Mutating a minibinder against an HNH endonuclease

The target was an HNH endonuclease, possibly a single domain of it.

Target sequence: MNATDDGLEPLGEAPEVPAATVQLAERQTAGITAVRVLHRPTRYEYRGAPQYDCCHACSLMAAPRYVGYPCPTIRAIDEAGA

Starting binder sequence: NIIIGIVKIINRIRHQRLERRLDRLHDELARRQREAAAAAGDPEAGIEAVRRTPELQRLARRFMNLLENYSQQKRRDRRVIRRLEREARRAAQ

Folding the sequences together gives this model.
Amino acid sequence: MNATDDGLEPLGEAPEVPAATVQLAERQTAGITAVRVLHRPTRYEYRGAPQYDCCHACSLMAAPRYVGYPCPTIRAIDEAGA
Amino acid sequence: NIIIGIVKIINRIRHQRLERRLDRLHDELARRQREAAAAAGDPEAGIEAVRRTPELQRLARRFMNLLENYSQQKRRDRRVIRRLEREARRAAQ
């Protein structure tokens, strides 16, 4: 092989956004969505339950105590998106 | 309307049954947290015990998931009753 720059090949007819970049963005979005589903606002209709929306995941972790919505995790996500 | 009355009774029996299950799980979980707090001399120890103990995690998950389902069922049952009452009023006109 007498071509010393044979490792540099054209990408093709048109530039494209790399598939790995798109897949990473999709995974990050799915991750945030999953966190929002876990930390969903829930209104409990049970004796002694708060009369306001609670974070389901945080209330599960503090059970039988309740954590109001938005929880610190949701607030952090919302602030990052602002 | 006799049919609406029957549905209300059936709903109340179902809600009472679910509520008794919730009460048992709540009391068990609260008891376990109080025991952990007393043993450690620290109110926060009960919460940490739930985080660290797989058995208590399962109990908390069972309680909170049942509570969510019960709350959703009560809302659905109220919507059905309101729909039936509207239909009965229209039929009486």

Nothing was measured in a laboratory, and every structure and outcome here was a computed prediction.

The first round tried E19S + Q57E + S71K. E19, in the binder's first helix, had formed a salt bridge with target R47. In the third helix, Q57 had no steady contact, while S71 lay against target Y44 and E45 and hydrogen-bonded to the E45 backbone. Predicted binding worsened sharply, and the variant could not be placed on the target with confidence. A lost salt bridge or a long lysine in a snug site could have been responsible. The starting design remained the baseline.

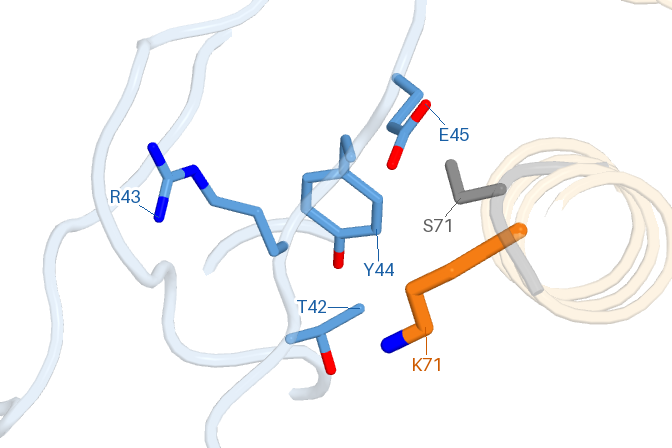
S71K overlaid on the earlier pose near target T42, R43, Y44 and E45, with the old side chain gray, the new one orange and target residues blue. Throughout, dashed lines are the polar contacts of just the one model drawn; the text follows the consensus of the predictions, so the two can differ.

Round two made L56Y + M64F + V80I, all in the third helix. Only M64 had steady contacts, with target Y44, S59, L60 and A63. This binder was predicted to grip the target better and became the baseline. F64 kept those partners and added target P64 and Y66, Y56 hydrogen-bonded to the target A63 backbone, and I80 stayed clear. Elsewhere, binder I47 left target R65 and binder R51 came near that like charge. An aromatic ring filling a largely nonpolar site and a new hydrogen bond were both plausible sources of the gain.

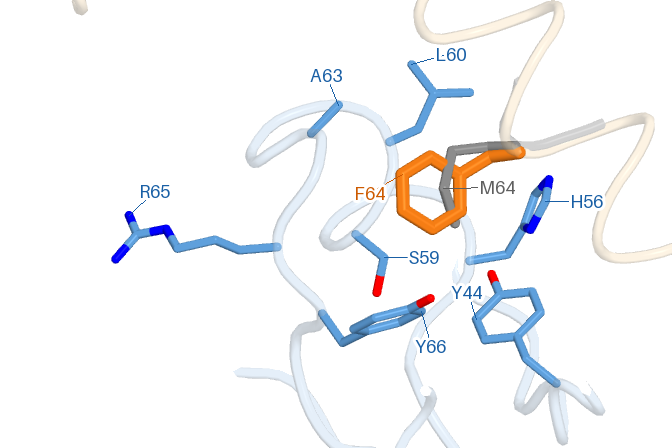
M64F among target Y44, H56, S59, L60, A63, R65 and Y66.

Round three tested R61E + F63N + E68K, also in the third helix. R61 had rested on target L60 and F63 on target Y46, while E68 paired with target R40 and lay against T42 and H56. The set was predicted to be highly detrimental to binding and was dropped. No reliable pose emerged, but lysine facing an arginine would replace attraction with repulsion, and asparagine would cover a tyrosine poorly.

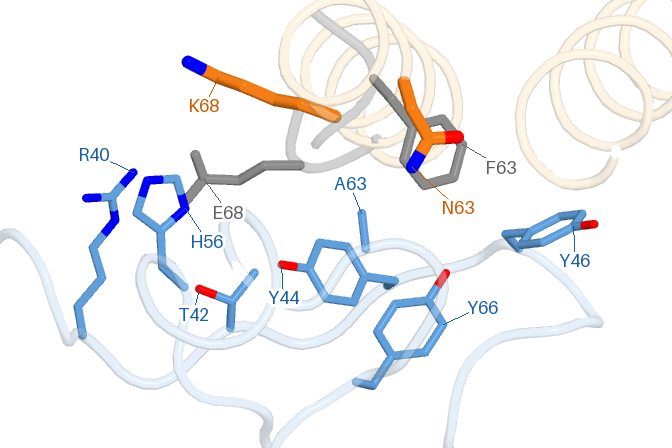
E68K and F63N with target R40, T42, Y44, Y46, H56, A63 and Y66.

Round four introduced I13R + Q33L + L59I. Q33, in the first helix, had hydrogen-bonded to the target A63 backbone; I13 and L59 had no lasting contacts. Modelled binding improved, and all three mutations entered the baseline. L33 only grazed target A63 and P64, and R13 and I59 stayed off the target. The contacts did not explain the gain, though the glutamine's hydrogen bond was evidently dispensable here.

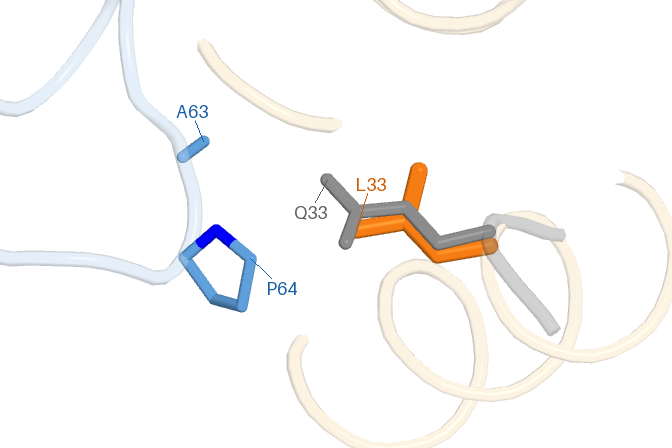
Q33L beside target A63 and P64.

Round five combined L33I + R51V + E68S. L33 had brushed target A63 and P64, and E68 had held target R40. R51, in the second helix, by then hydrogen-bonded to the target A63 backbone. The computed grip was far worse, and the baseline stood. V51 lost contact, S68 only skimmed its neighbors, I33 grazed target P64, and binder F64 slipped off that proline. Losing a salt bridge and a hydrogen bond together probably outweighed any relief from removing a positive charge near target R65.

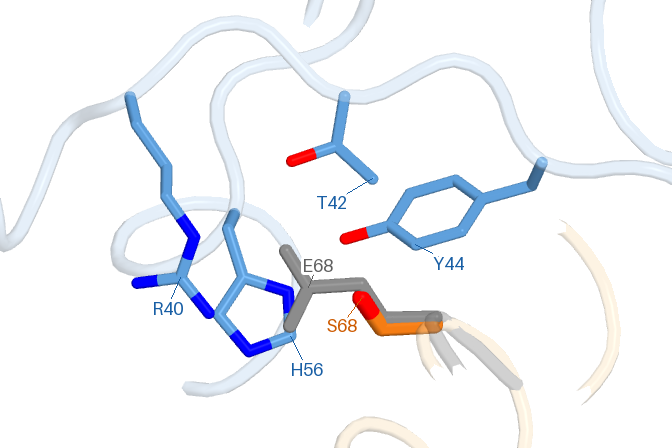
E68S with target R40, T42, Y44 and H56.

Round six paired F63I + S71K. F63 had lain on target Y46, and S71 against target Y44 and E45. The pair was predicted to be very harmful to binding and was discarded. With no dependable pose, the cause was uncertain. Lysine at 71 had now figured in two large losses, suggesting that the nearby negative charge of target E45 might not compensate for its bulk.

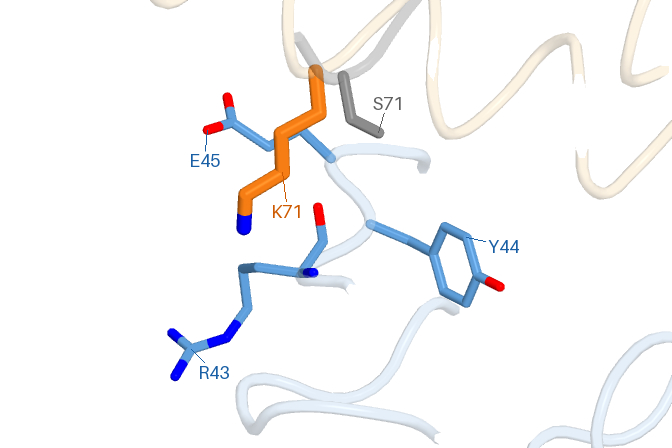
S71K overlaid on the earlier pose beside target R43, Y44 and E45.

Round seven tried D23N + A60W + S71A. D23, in the first helix, had hydrogen-bonded with target Y46 and formed a salt bridge with R47. A60 had lightly touched target L60 and A63, and S71 had bonded to the target E45 backbone. Expected binding fell steeply, no trustworthy pose was found, and the baseline was kept. Each mutation carried a plausible cost: asparagine lacked the charge, tryptophan needed much more room, and alanine lacked the hydroxyl.

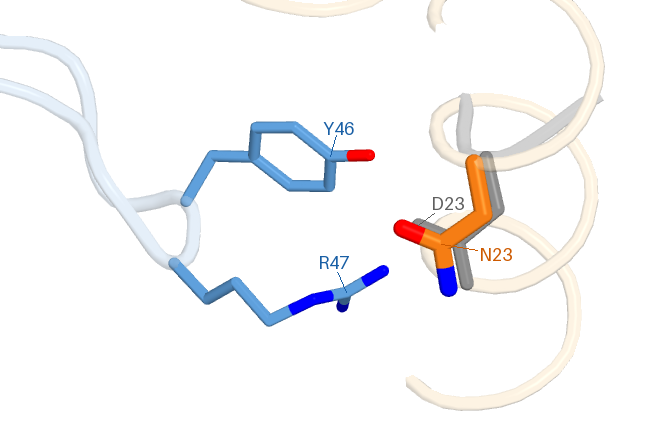
D23N overlaid on the earlier pose near target Y46 and R47.

Round eight made L22M + E68V + S71K. L22, in the first helix, had leaned on target Y46, E68 had paired with target R40, and S71 had sat against target Y44 and E45. This binder was predicted to hold the target much less well and was set aside. M22 still met Y46, but V68 merely brushed target H56. K71 turned to target R43, touching E45 but losing Y44 and the E45 backbone bond. Binder E19 gained contacts with target Y46 and R47, while D23 lost its backbone bond with Y46, F64 left target P64, and N65 released target H56. The losses at 68 and 71 seemed to have shifted the whole interface.

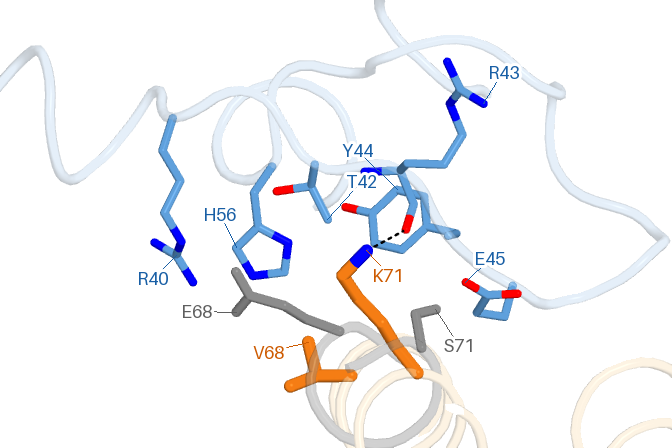
S71K and E68V with target R40, T42, R43, Y44, E45 and H56.

Round nine tested R51Y + F64L + S71D. R51 had bonded to the target A63 backbone, F64 had filled the site between target Y44 and L60, and S71 had adjoined target E45. The combination was predicted to damage binding severely and was not retained. Its pose was unresolved. Leucine may have underfilled the phenylalanine's site, and aspartate would have set one negative charge beside another.

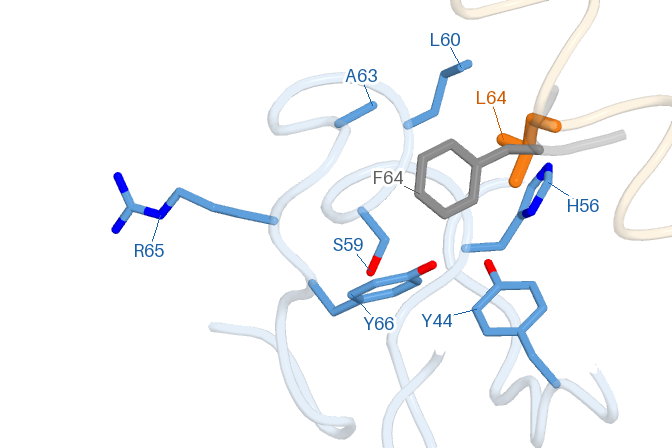
F64L among target Y44, H56, S59, L60, A63, R65 and Y66.

Round ten introduced L67V + K74H in the third helix. L67 had nestled among target Y44, Y46 and Y66, and K74 had lain against target E45. Predicted binding worsened greatly, leaving the baseline unchanged. V67 reached Y44 and Y46 but not Y66. H74 still touched E45, now joined by binder Y70, and binder D23 lost its backbone bond with Y46. Valine was probably too short to span the tyrosine cluster, although trading lysine for a mostly neutral histidine beside a glutamate may also have mattered.

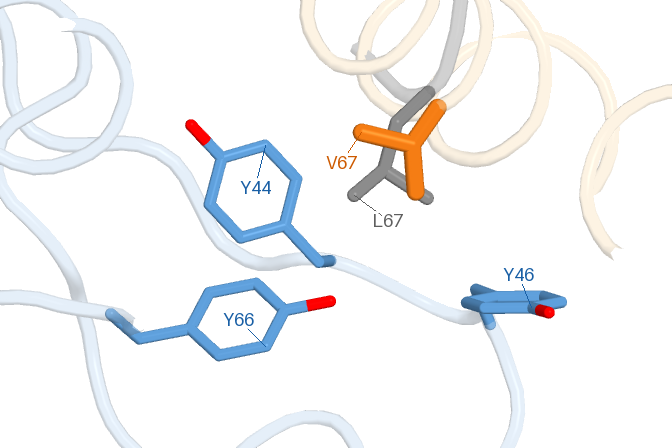
L67V among target Y44, Y46 and Y66.

Round eleven paired L22T + L33V in the first helix. L22 had pressed on target Y46, and L33 had been at the fringe near target A63 and P64. The modelled grip was much weaker, and neither mutation was kept. T22 still touched Y46, whereas V33 lost contact. Binder F63 came off Y46 and D23 lost its backbone bond there, despite new links from binder E19 to target R47 and from K74 to the target E45 backbone. A smaller, more polar residue at 22 may have loosened the enclosure around Y46, and both replacements, being beta-branched, were less suited to a helix.

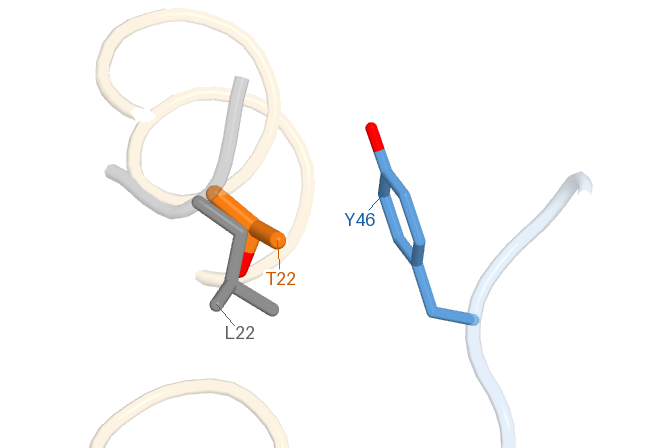
L22T beside target Y46.

Round twelve combined D23L + Y56I + S71Y. D23 had engaged target Y46 and R47, while Y56 and S71 had bonded to the target backbone at A63 and E45, respectively. These mutations were predicted to be strongly detrimental to binding and were rejected. No credible pose remained. Leucine and isoleucine side chains cannot form hydrogen bonds, and tyrosine, despite its hydroxyl, was probably too large to stand in for serine.

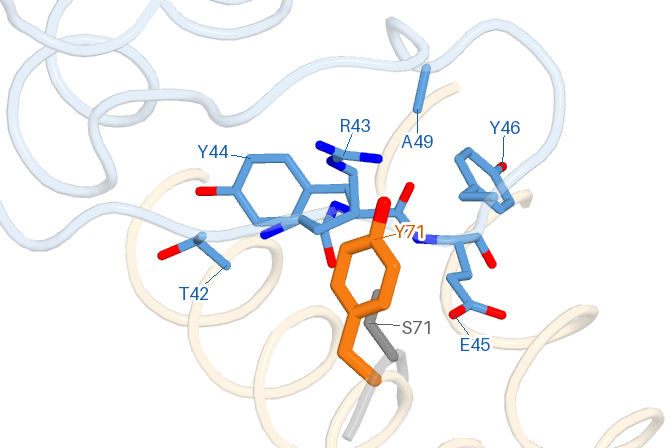
S71Y overlaid on the earlier pose with target T42, R43, Y44, E45, Y46 and A49.

Round thirteen tried N65D + L67F + Y70E along the third helix. N65 had hydrogen-bonded to target H56, L67 had occupied the tyrosine cluster, and Y70 had grazed target E45. Computed binding dropped sharply, with no settled pose, and the baseline stayed. Phenylalanine may have been the wrong shape for a site that fitted leucine, and glutamate at 70 could have repelled E45.

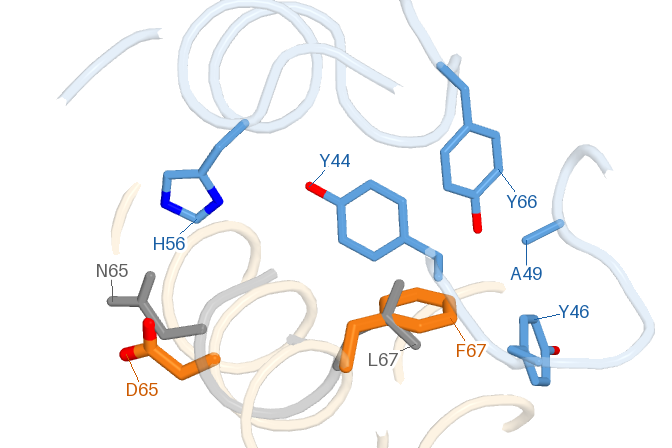
L67F and N65D with target Y44, Y46, A49, H56 and Y66.

Round fourteen made L22E + E68D. L22 had contacted target Y46, and E68 had reached target R40, T42 and H56. This binder was predicted to grip far worse and was abandoned. E22 stayed on Y46, and D68 kept R40 and T42 but lost H56. Binder H26 gained contact with Y46 and K74 bonded to the target E45 backbone, while D23 lost its backbone bond with Y46 and L67 left target Y66. The salt bridge was thus not enough by itself; the shorter acid, or a charge in place of nonpolar L22, probably disturbed the fit.

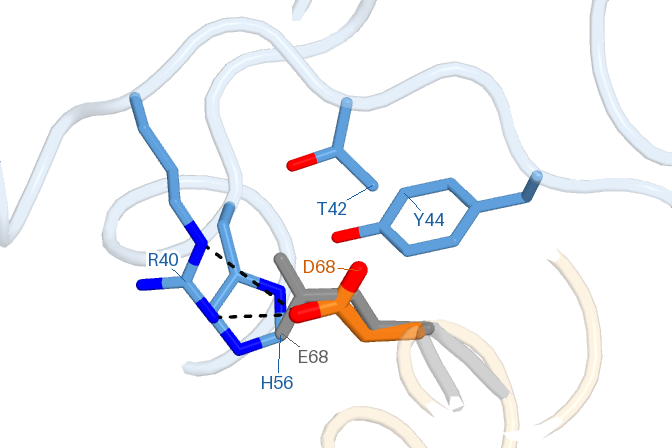
E68D with target R40, T42, Y44 and H56.

Round fifteen tested A30K + A60G. A30, in the first helix, had no steady contact, and A60 had skimmed target L60 and A63. The pair was predicted to be beneficial for binding and was carried into the baseline. K30 made no lasting contact, and G60 touched the same two residues just as lightly. Glycine may have allowed a closer approach, but the contacts offered no clear explanation.

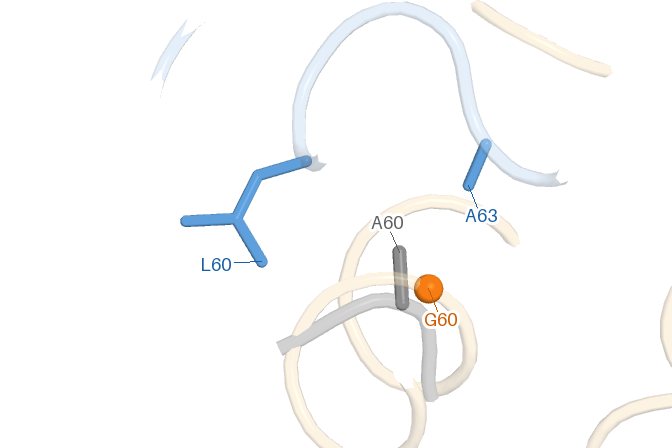
A60G beside target L60 and A63.

Round sixteen introduced L67F + E68Y. L67 had sat among target Y44, Y46 and Y66, and E68 had formed the salt bridge with target R40. Predicted binding deteriorated badly, no convincing pose was obtained, and the baseline was retained. Adjacent aromatic rings may have crowded this face of the helix while also removing the charge that matched R40.

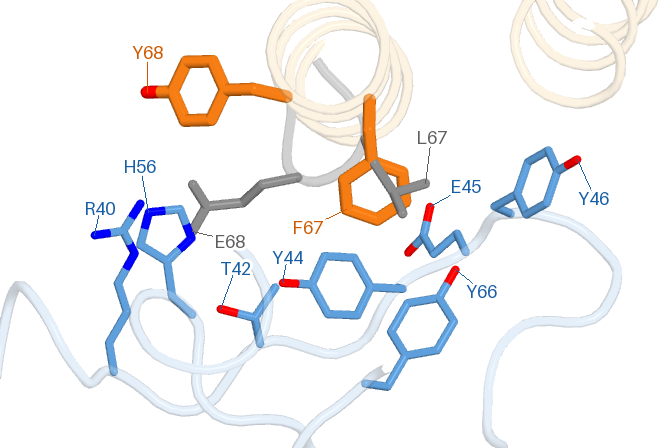
L67F and E68Y with target R40, T42, Y44, E45, Y46, H56 and Y66.

Round seventeen combined L33I + N65D + E68G. L33 had brushed target P64, N65 had bonded to target H56, and E68 had paired with target R40. The expected grip was far poorer, and the mutations were dropped. I33 lost contact, D65 only grazed target L60, and G68 scarcely met target Y44 and H56. Binder Y70 settled against target E45, but Y56 lost its bond to the target A63 backbone. Giving up the polar links to both R40 and H56 was the likeliest cause.

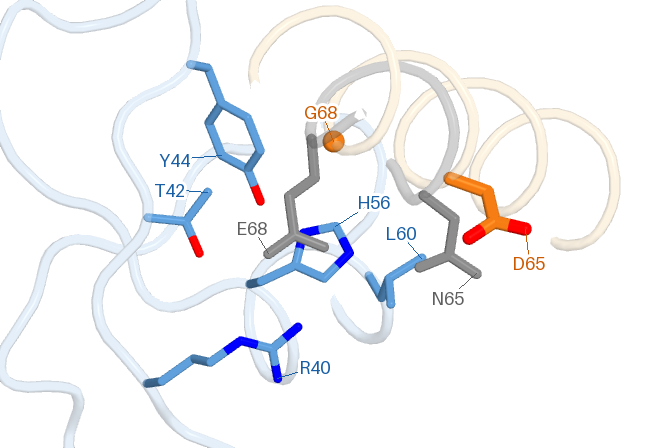
E68G and N65D with target R40, T42, Y44, H56 and L60.

The best design was the baseline from round fifteen, carrying I13R + A30K + Q33L + L56Y + L59I + A60G + M64F + V80I. It had a confidently modelled interface and was predicted to bind far better than the starting design.

Final binder sequence: NIIIGIVKIINRRRHQRLERRLDRLHDELKRRLREAAAAAGDPEAGIEAVRRTPEYQRIGRRFFNLLENYSQQKRRDRRIIRRLEREARRAAQ

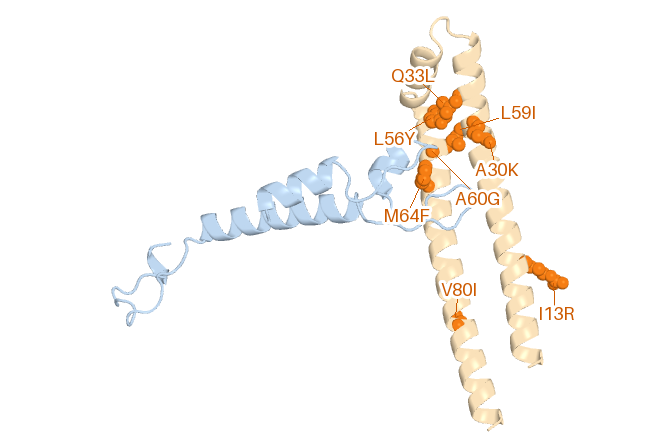
The whole final complex, with the target pale blue, the binder pale orange and side chains that differ from the start as orange spheres.

Because mutations always came in groups, the preferences at individual positions were inferences. The predictions favored a nonpolar center on the binder's third helix: phenylalanine at 64 against target Y44, S59, L60, A63, P64 and Y66, and leucine at 67 among the three tyrosines, in preference to valine or phenylalanine. Binder L22 and F63 covered target Y46, and variants with polar residues at either position fared poorly.

Around that center, the predictions favored polar side chains of the right length and charge. Binder D23 matched target Y46 and R47, E68 matched target R40, and a small serine at 71 bonded to the target E45 backbone. Binder N65 bonded to target H56, R51 and Y56 to the target A63 backbone, and R75 and R78 paired with target E45. Glycine at 60 and leucine at 33 were compatible with better predicted binding. The changes to avoid were replacing E68 or S71, removing the charge at 23, shrinking the nonpolar side chains at 64 and 67, and placing acids near target E45, since every variant that did so was predicted to bind far worse.